The surface covered by the binder had two parts: a cluster of helices rich in nonpolar side chains, and a neighboring stretch, mostly loops, where histidines and arginines lay around a proline. It belonged to our target, the protein with UniProt accession Q56419.

The target sequence was: MEGRTLEEVQEEVFKRHGVLVPKKELEDLAKALEEAGLLLTEKVEARLKEEEEKLKRERPMRLAGLSYPEGEREARAFLEAFRASYPGEGEEARVLLMPHLEPSRVPEVYGAALAALEKTPPPERIYLVGVAHRPLKEKAAALPVPFQTPFGPALPDLPALQALDALLPFELFNTPLAFREEHSLELPLFFLKGRFPEARVLPLLVARRSPELGEALKVVLRDFPGLLVLAVDLSHVGPRFGDTPLTRTLAEEARRRDLGFLERLAEGEPEAALAFLGANPTRIDGVEVVASLLPLLRERKGKVLAHRLDLEAPTLSAVGAGTLVL

The starting design, a three-helix minibinder of 85 residues, was: SPELLELLKELIEYLKLAIAEAKKALKEGDPEKLEEALKELERLAEGLFLLSLLAKGSPEALKKLAEEIEKLKEEIEKLKKELEK

Every structure and every verdict on binding here was a computed prediction, and none was measured.

At the start, the binder's first helix and part of its second lay against the target's helices, while the rest of the second helix, a short loop and the third helix met the loop region. Each mutant was built from, and compared with, the best design so far, the incumbent.

The first mutant changed serine 52 to valine and serine 58 to aspartate. Ser52, in the second helix, rested on the target's Pro135, and Ser58, in the loop, grazed the target's Arg240. Scoring this pair suggested far poorer binding. The binder could not be placed reliably, so there were no contacts to explain the loss.

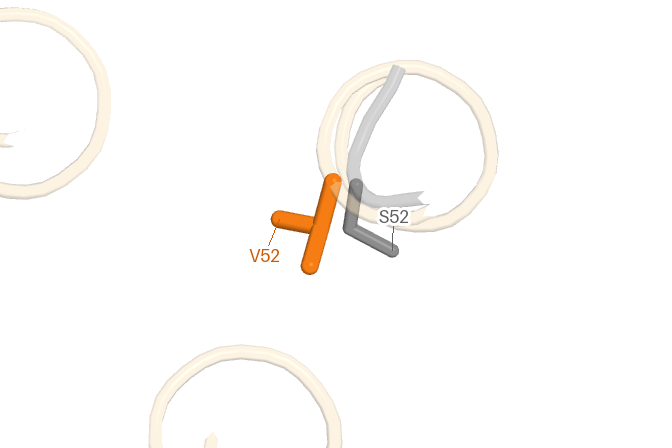
Serine 52 to valine, with the old binder laid onto the new pose; old side chains are gray, new ones orange, and target residues, when near enough to draw, blue. The close-ups each come from a single predicted structure, whose polar contacts are dashed; the text goes by what most predictions agree on, which may be fewer bonds.

Next came glutamate 60 to tyrosine and glutamate 74 to isoleucine, both in the third helix. Glu60 lay against the target's His236 and Phe241 and formed a salt bridge with its Arg240, while Glu74 just reached its Arg208. With these mutations, the binder was expected to bind about as before, and the starting design stayed. In a shifted pose, Tyr60 leaned on Phe241 and hydrogen-bonded to its backbone, and Ile74 found no lasting partner. The new contacts may have roughly repaid the lost salt bridge.

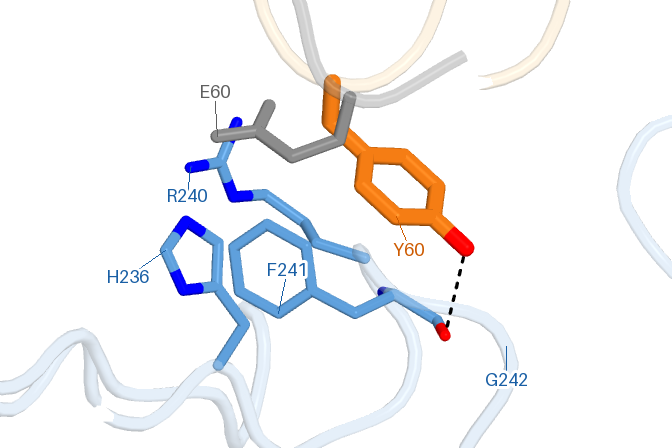
Glutamate 60 to tyrosine, with target residues His236, Arg240, Phe241 and Gly242.

The third mutant combined phenylalanine 49 to tyrosine, leucine 50 to isoleucine and serine 58 to aspartate. From the second helix, Phe49 covered the target's Pro135, Leu136 and Lys137, and Leu50 brushed its Leu48; Ser58 sat at the edge of its Arg240. The prediction: binding probably deteriorated versus the incumbent. Ile50 met the target's Leu40 and Leu48, and Asp58 paired with Arg240, but the binder moved, Tyr49 let go of Leu136, and binder Glu60 lost its bridge. No single mutation could be blamed.

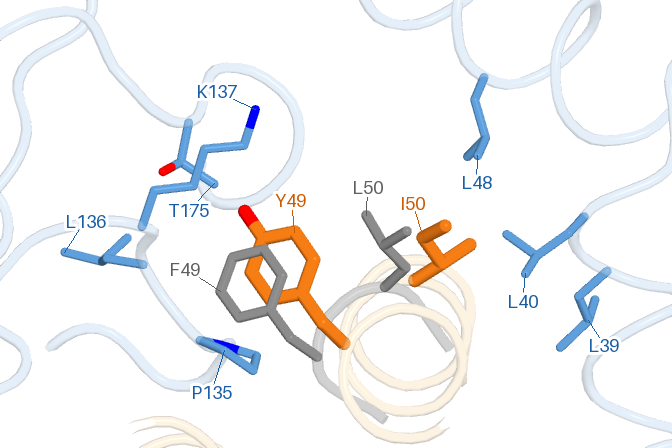
Phenylalanine 49 to tyrosine and leucine 50 to isoleucine, with target residues including Leu40, Leu48, Pro135, Leu136 and Lys137.

The fourth mutant joined serine 58 to aspartate with lysine 64 to glutamate. Ser58 lightly touched the target's Arg240, whereas Lys64, in the third helix, had no regular partner. Modeling suggested that the binder lost much of its affinity. No trustworthy pose emerged, which left the cause open.

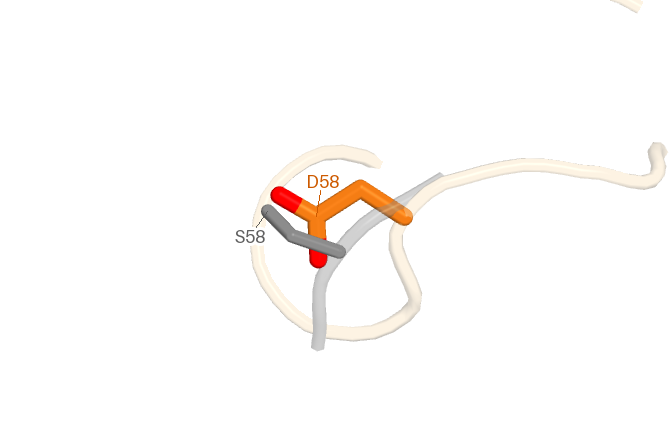
Serine 58 to aspartate, with the old binder laid onto the new pose.

Then came serine 52 to threonine with serine 58 to aspartate, again at the positions facing the target's Pro135 and Arg240. Scoring them suggested better binding, and this mutant became the incumbent. Thr52 stayed on Pro135, and its backbone hydrogen-bonded to the target's Arg134. Asp58 took over the Arg240 bridge from binder Glu60, which now hydrogen-bonded to the target's His133. This mutant differed from the first only in having threonine instead of valine. The two have nearly the same shape, so a hydroxyl at position 52 seemed to matter.

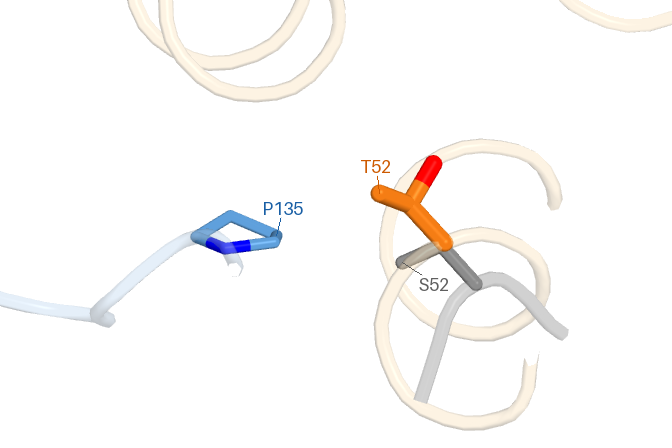
Serine 52 to threonine, with target residue Pro135.

The sixth mutant changed threonine 52 to serine and lysine 73 to leucine. Thr52 engaged the target's Arg134 and Pro135, while Lys73, in the third helix, made no lasting contact. With this pair, the binder was predicted to bind much as before, so the incumbent remained. The pose shifted, but Ser52 kept threonine's contacts and Leu73 stayed unengaged. Threonine's extra methyl group appeared dispensable.

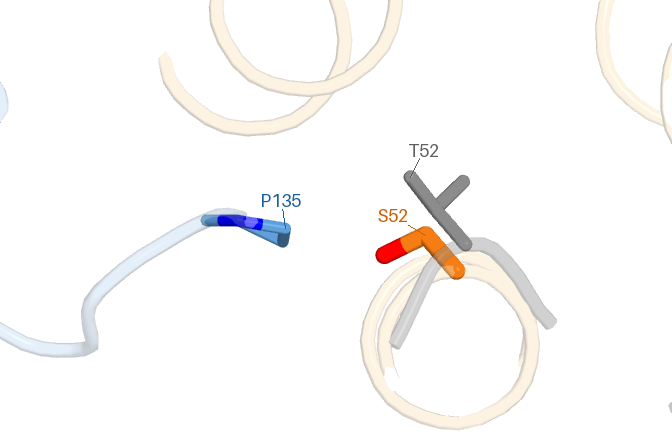
Threonine 52 to serine, with target residue Pro135.

The seventh paired glutamate 46 to leucine with threonine 52 to serine. Glu46, in the second helix, had no steady partner, unlike Thr52 on the target's Pro135. The computed verdict: binding deteriorated sharply versus the incumbent. The model gave no dependable placement. Since serine had just been tolerated, suspicion fell on Leu46, though contacts could not say why.

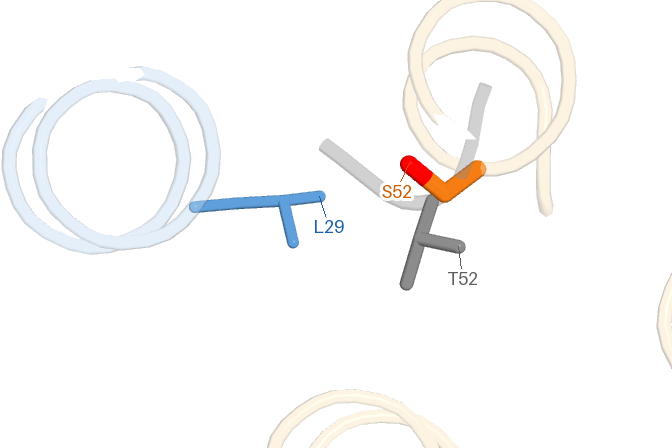
Threonine 52 to serine, with the old binder laid onto the new pose and target residue Leu29 drawn.

The eighth combined threonine 52 to serine, beside the target's Pro135, with alanine 61 to leucine. Ala61, in the third helix, did not consistently touch the target. Modeling suggested a large loss of affinity, and the binder's position was again uncertain. Perhaps the bulkier leucine disturbed the binder's own packing, but that was only a guess.

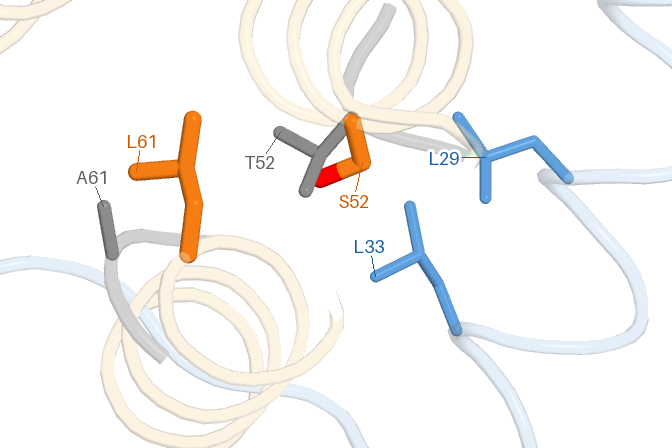
Threonine 52 to serine and alanine 61 to leucine, with the old binder laid onto the new pose and target residues Leu29 and Leu33 drawn.

The ninth mutant changed glutamate 21 to leucine and leucine 53 to tyrosine. Glu21, in the first helix, skimmed the target's Val21. Leu53, in the second, nestled among the target's Pro135, Thr175, Leu177 and Ala178, with a backbone hydrogen bond to its Arg134. Scoring these mutations suggested far poorer binding, without a credible pose. A niche that suited leucine may have been too tight for tyrosine, although the two mutations were not separated.

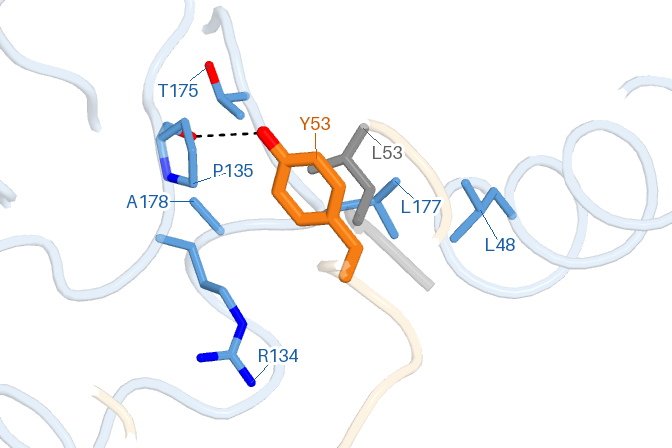
Leucine 53 to tyrosine, with target residues Leu48, Arg134, Pro135, Thr175, Leu177 and Ala178.

The tenth carried leucine 7 to phenylalanine, leucine 17 to glutamate and threonine 52 to serine. In the incumbent's first helix, Leu7 had no stable contact and Leu17 grazed the target's Val21; Thr52 still met the target's Arg134 and Pro135. With this trio, the binder was predicted to bind more avidly, and all three were carried forward. In an altered pose, Phe7 lay against the target's Leu6 and Leu33, Glu17 made no lasting contact, and Ser52 kept threonine's partners. The larger ring plausibly reached nonpolar surface that leucine had missed, but the credit belonged to the set.

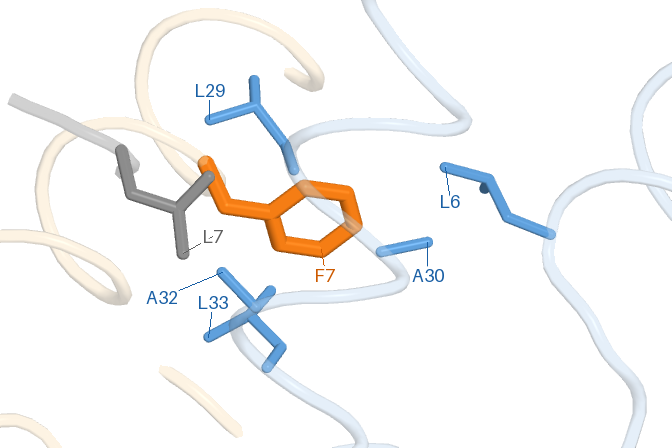
Leucine 7 to phenylalanine, with target residues Leu6, Leu29, Ala30, Ala32 and Leu33.

Next were phenylalanine 7 to leucine and tyrosine 14 to tryptophan, both in the first helix. Phe7 touched the target's Leu6 and Leu33, and Tyr14 its Val13. The prediction here: binding probably deteriorated, so the incumbent stood. The binder resettled with Leu7 on the target's Leu6 and Leu38, and Trp14 on its Val13, Leu29 and Leu33, while binder Leu51 left the target's Leu40. Extra contact along the first helix may have come at the second's expense.

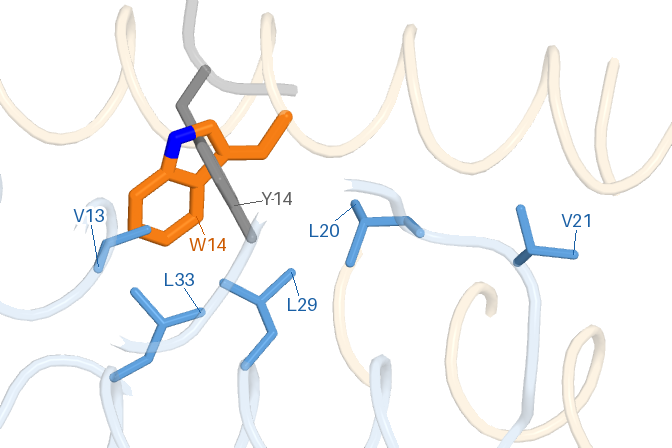
Tyrosine 14 to tryptophan, with target residues Val13, Leu20, Val21, Leu29 and Leu33.

The twelfth mutant changed leucine 50 to lysine and glutamate 67 to arginine. Leu50 only brushed the target's Leu40 and Leu48, and Glu67, in the third helix, had no settled partner. Modeling suggested that the binder gained affinity, making this the incumbent. The pose shifted, and Lys50 lay along the target's Leu48 and formed a salt bridge with its Glu45. Arg67 hydrogen-bonded to the backbone of the target's Ala132 and Arg134 and rested on its Ala207, despite the like charge of its Arg208 nearby. Both long side chains seemed to reach polar partners that their predecessors could not use, though neither was tested alone.

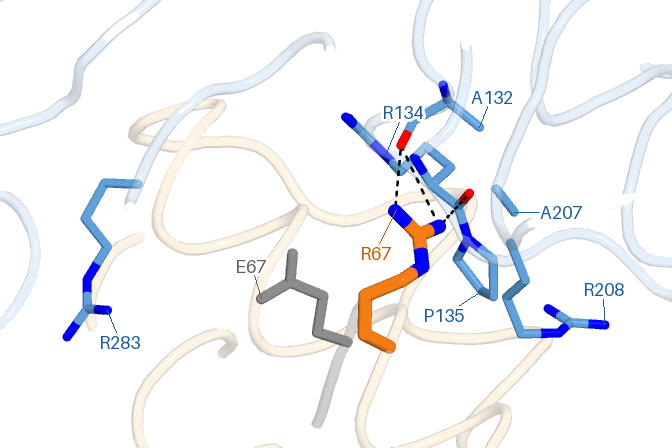
Glutamate 67 to arginine, with target residues Ala132, Arg134, Pro135, Ala207, Arg208 and Arg283.

The thirteenth altered each helix, with leucine 4 to glutamate, leucine 54 to valine and glutamate 70 to serine. Leu4 touched the target's Gln10, and Leu54 its Leu6, Arg47 and Leu48. Glu70 met the target's Pro135, hydrogen-bonded to its Leu136 backbone and bridged to its Arg208. Scoring the three suggested poorer binding. The binder moved, taking Glu4 to the target's Ala36 and Leu38. Val54 kept only Leu48, and Ser70 held Arg208 by a hydrogen bond instead of a salt bridge. Shorter side chains and a charge on nonpolar surface could each have contributed.

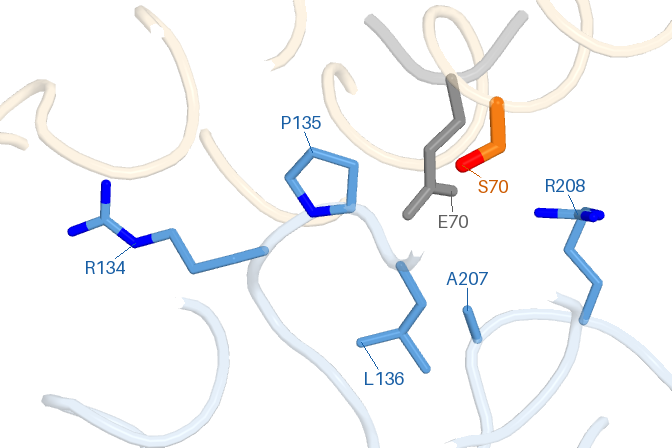
Glutamate 70 to serine, with target residues Arg134, Pro135, Leu136, Ala207 and Arg208.

The fourteenth changed phenylalanine 7 to leucine, lysine 50 to leucine and arginine 67 to glutamate. Phe7 by now sat against the target's Val13, Phe14 and His17, Lys50 against its Glu45 and Leu48, and Arg67 against its Ala132, Arg134 and Ala207. With these reversions, the binder was expected to bind far less avidly. In the shifted pose, Leu7 touched the target's Ala36, while Leu50 and Glu67 had no steady contacts. This supported the value of the three replaced residues as a group.

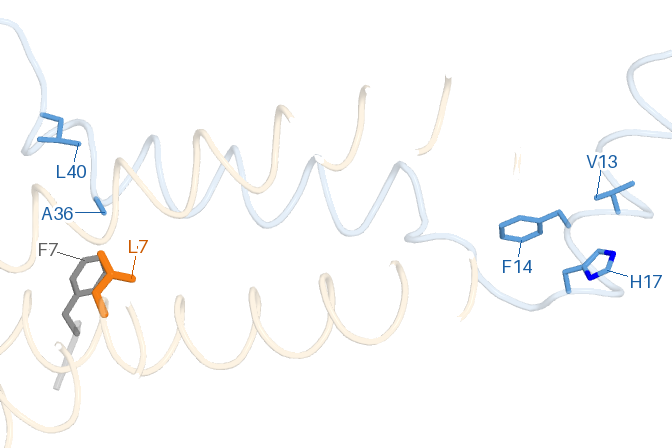
Phenylalanine 7 to leucine, with target residues Val13, Phe14, His17, Ala36 and Leu40.

The best design was therefore the twelfth mutant, with a confidently modeled interface and far better predicted binding than the start. It carried Phe7, Glu17, Lys50, Asp58 and Arg67, with position 52 back at serine.

Its sequence was: SPELLEFLKELIEYLKEAIAEAKKALKEGDPEKLEEALKELERLAEGLFKLSLLAKGDPEALKKLAREIEKLKEEIEKLKKELEK

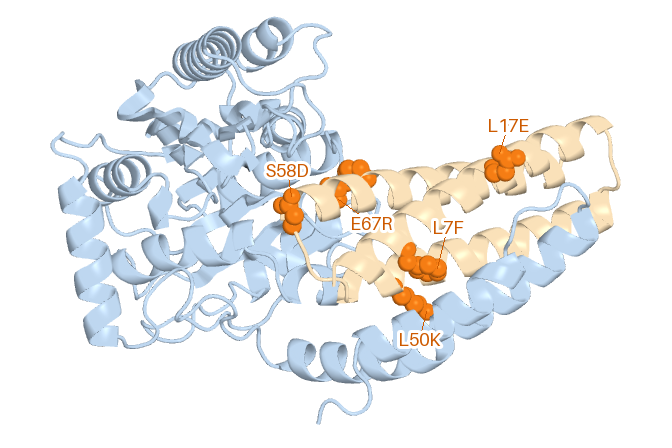
The final complex, with the target pale blue, the binder pale orange, and side chains that differ from the start as orange spheres.

So what did this target want? Against its helices, the predictions favored aromatic residues at binder positions 7 and 14, leucines at 51 and 54, and a lysine at 50 within reach of the target's Glu45. Around its Pro135, they favored the binder's Phe49 and Leu53, with a small hydroxyl-bearing residue at 52. Along its loops, they favored binder Asp58 and Glu70 opposite the target's Arg240 and Arg208, and Arg67 donating hydrogen bonds to the target's backbone.

The predictions disfavored designs with valine at 52, tyrosine at 53, or shortened side chains at 54 and 70. They also disfavored those carrying Leu46, Leu61 or Glu64, so a position without target contacts was not necessarily free to change. Because mutations came in groups, most of these preferences remained inferences, and Asp58, present in both gains and steep losses, showed how much the accompanying changes mattered.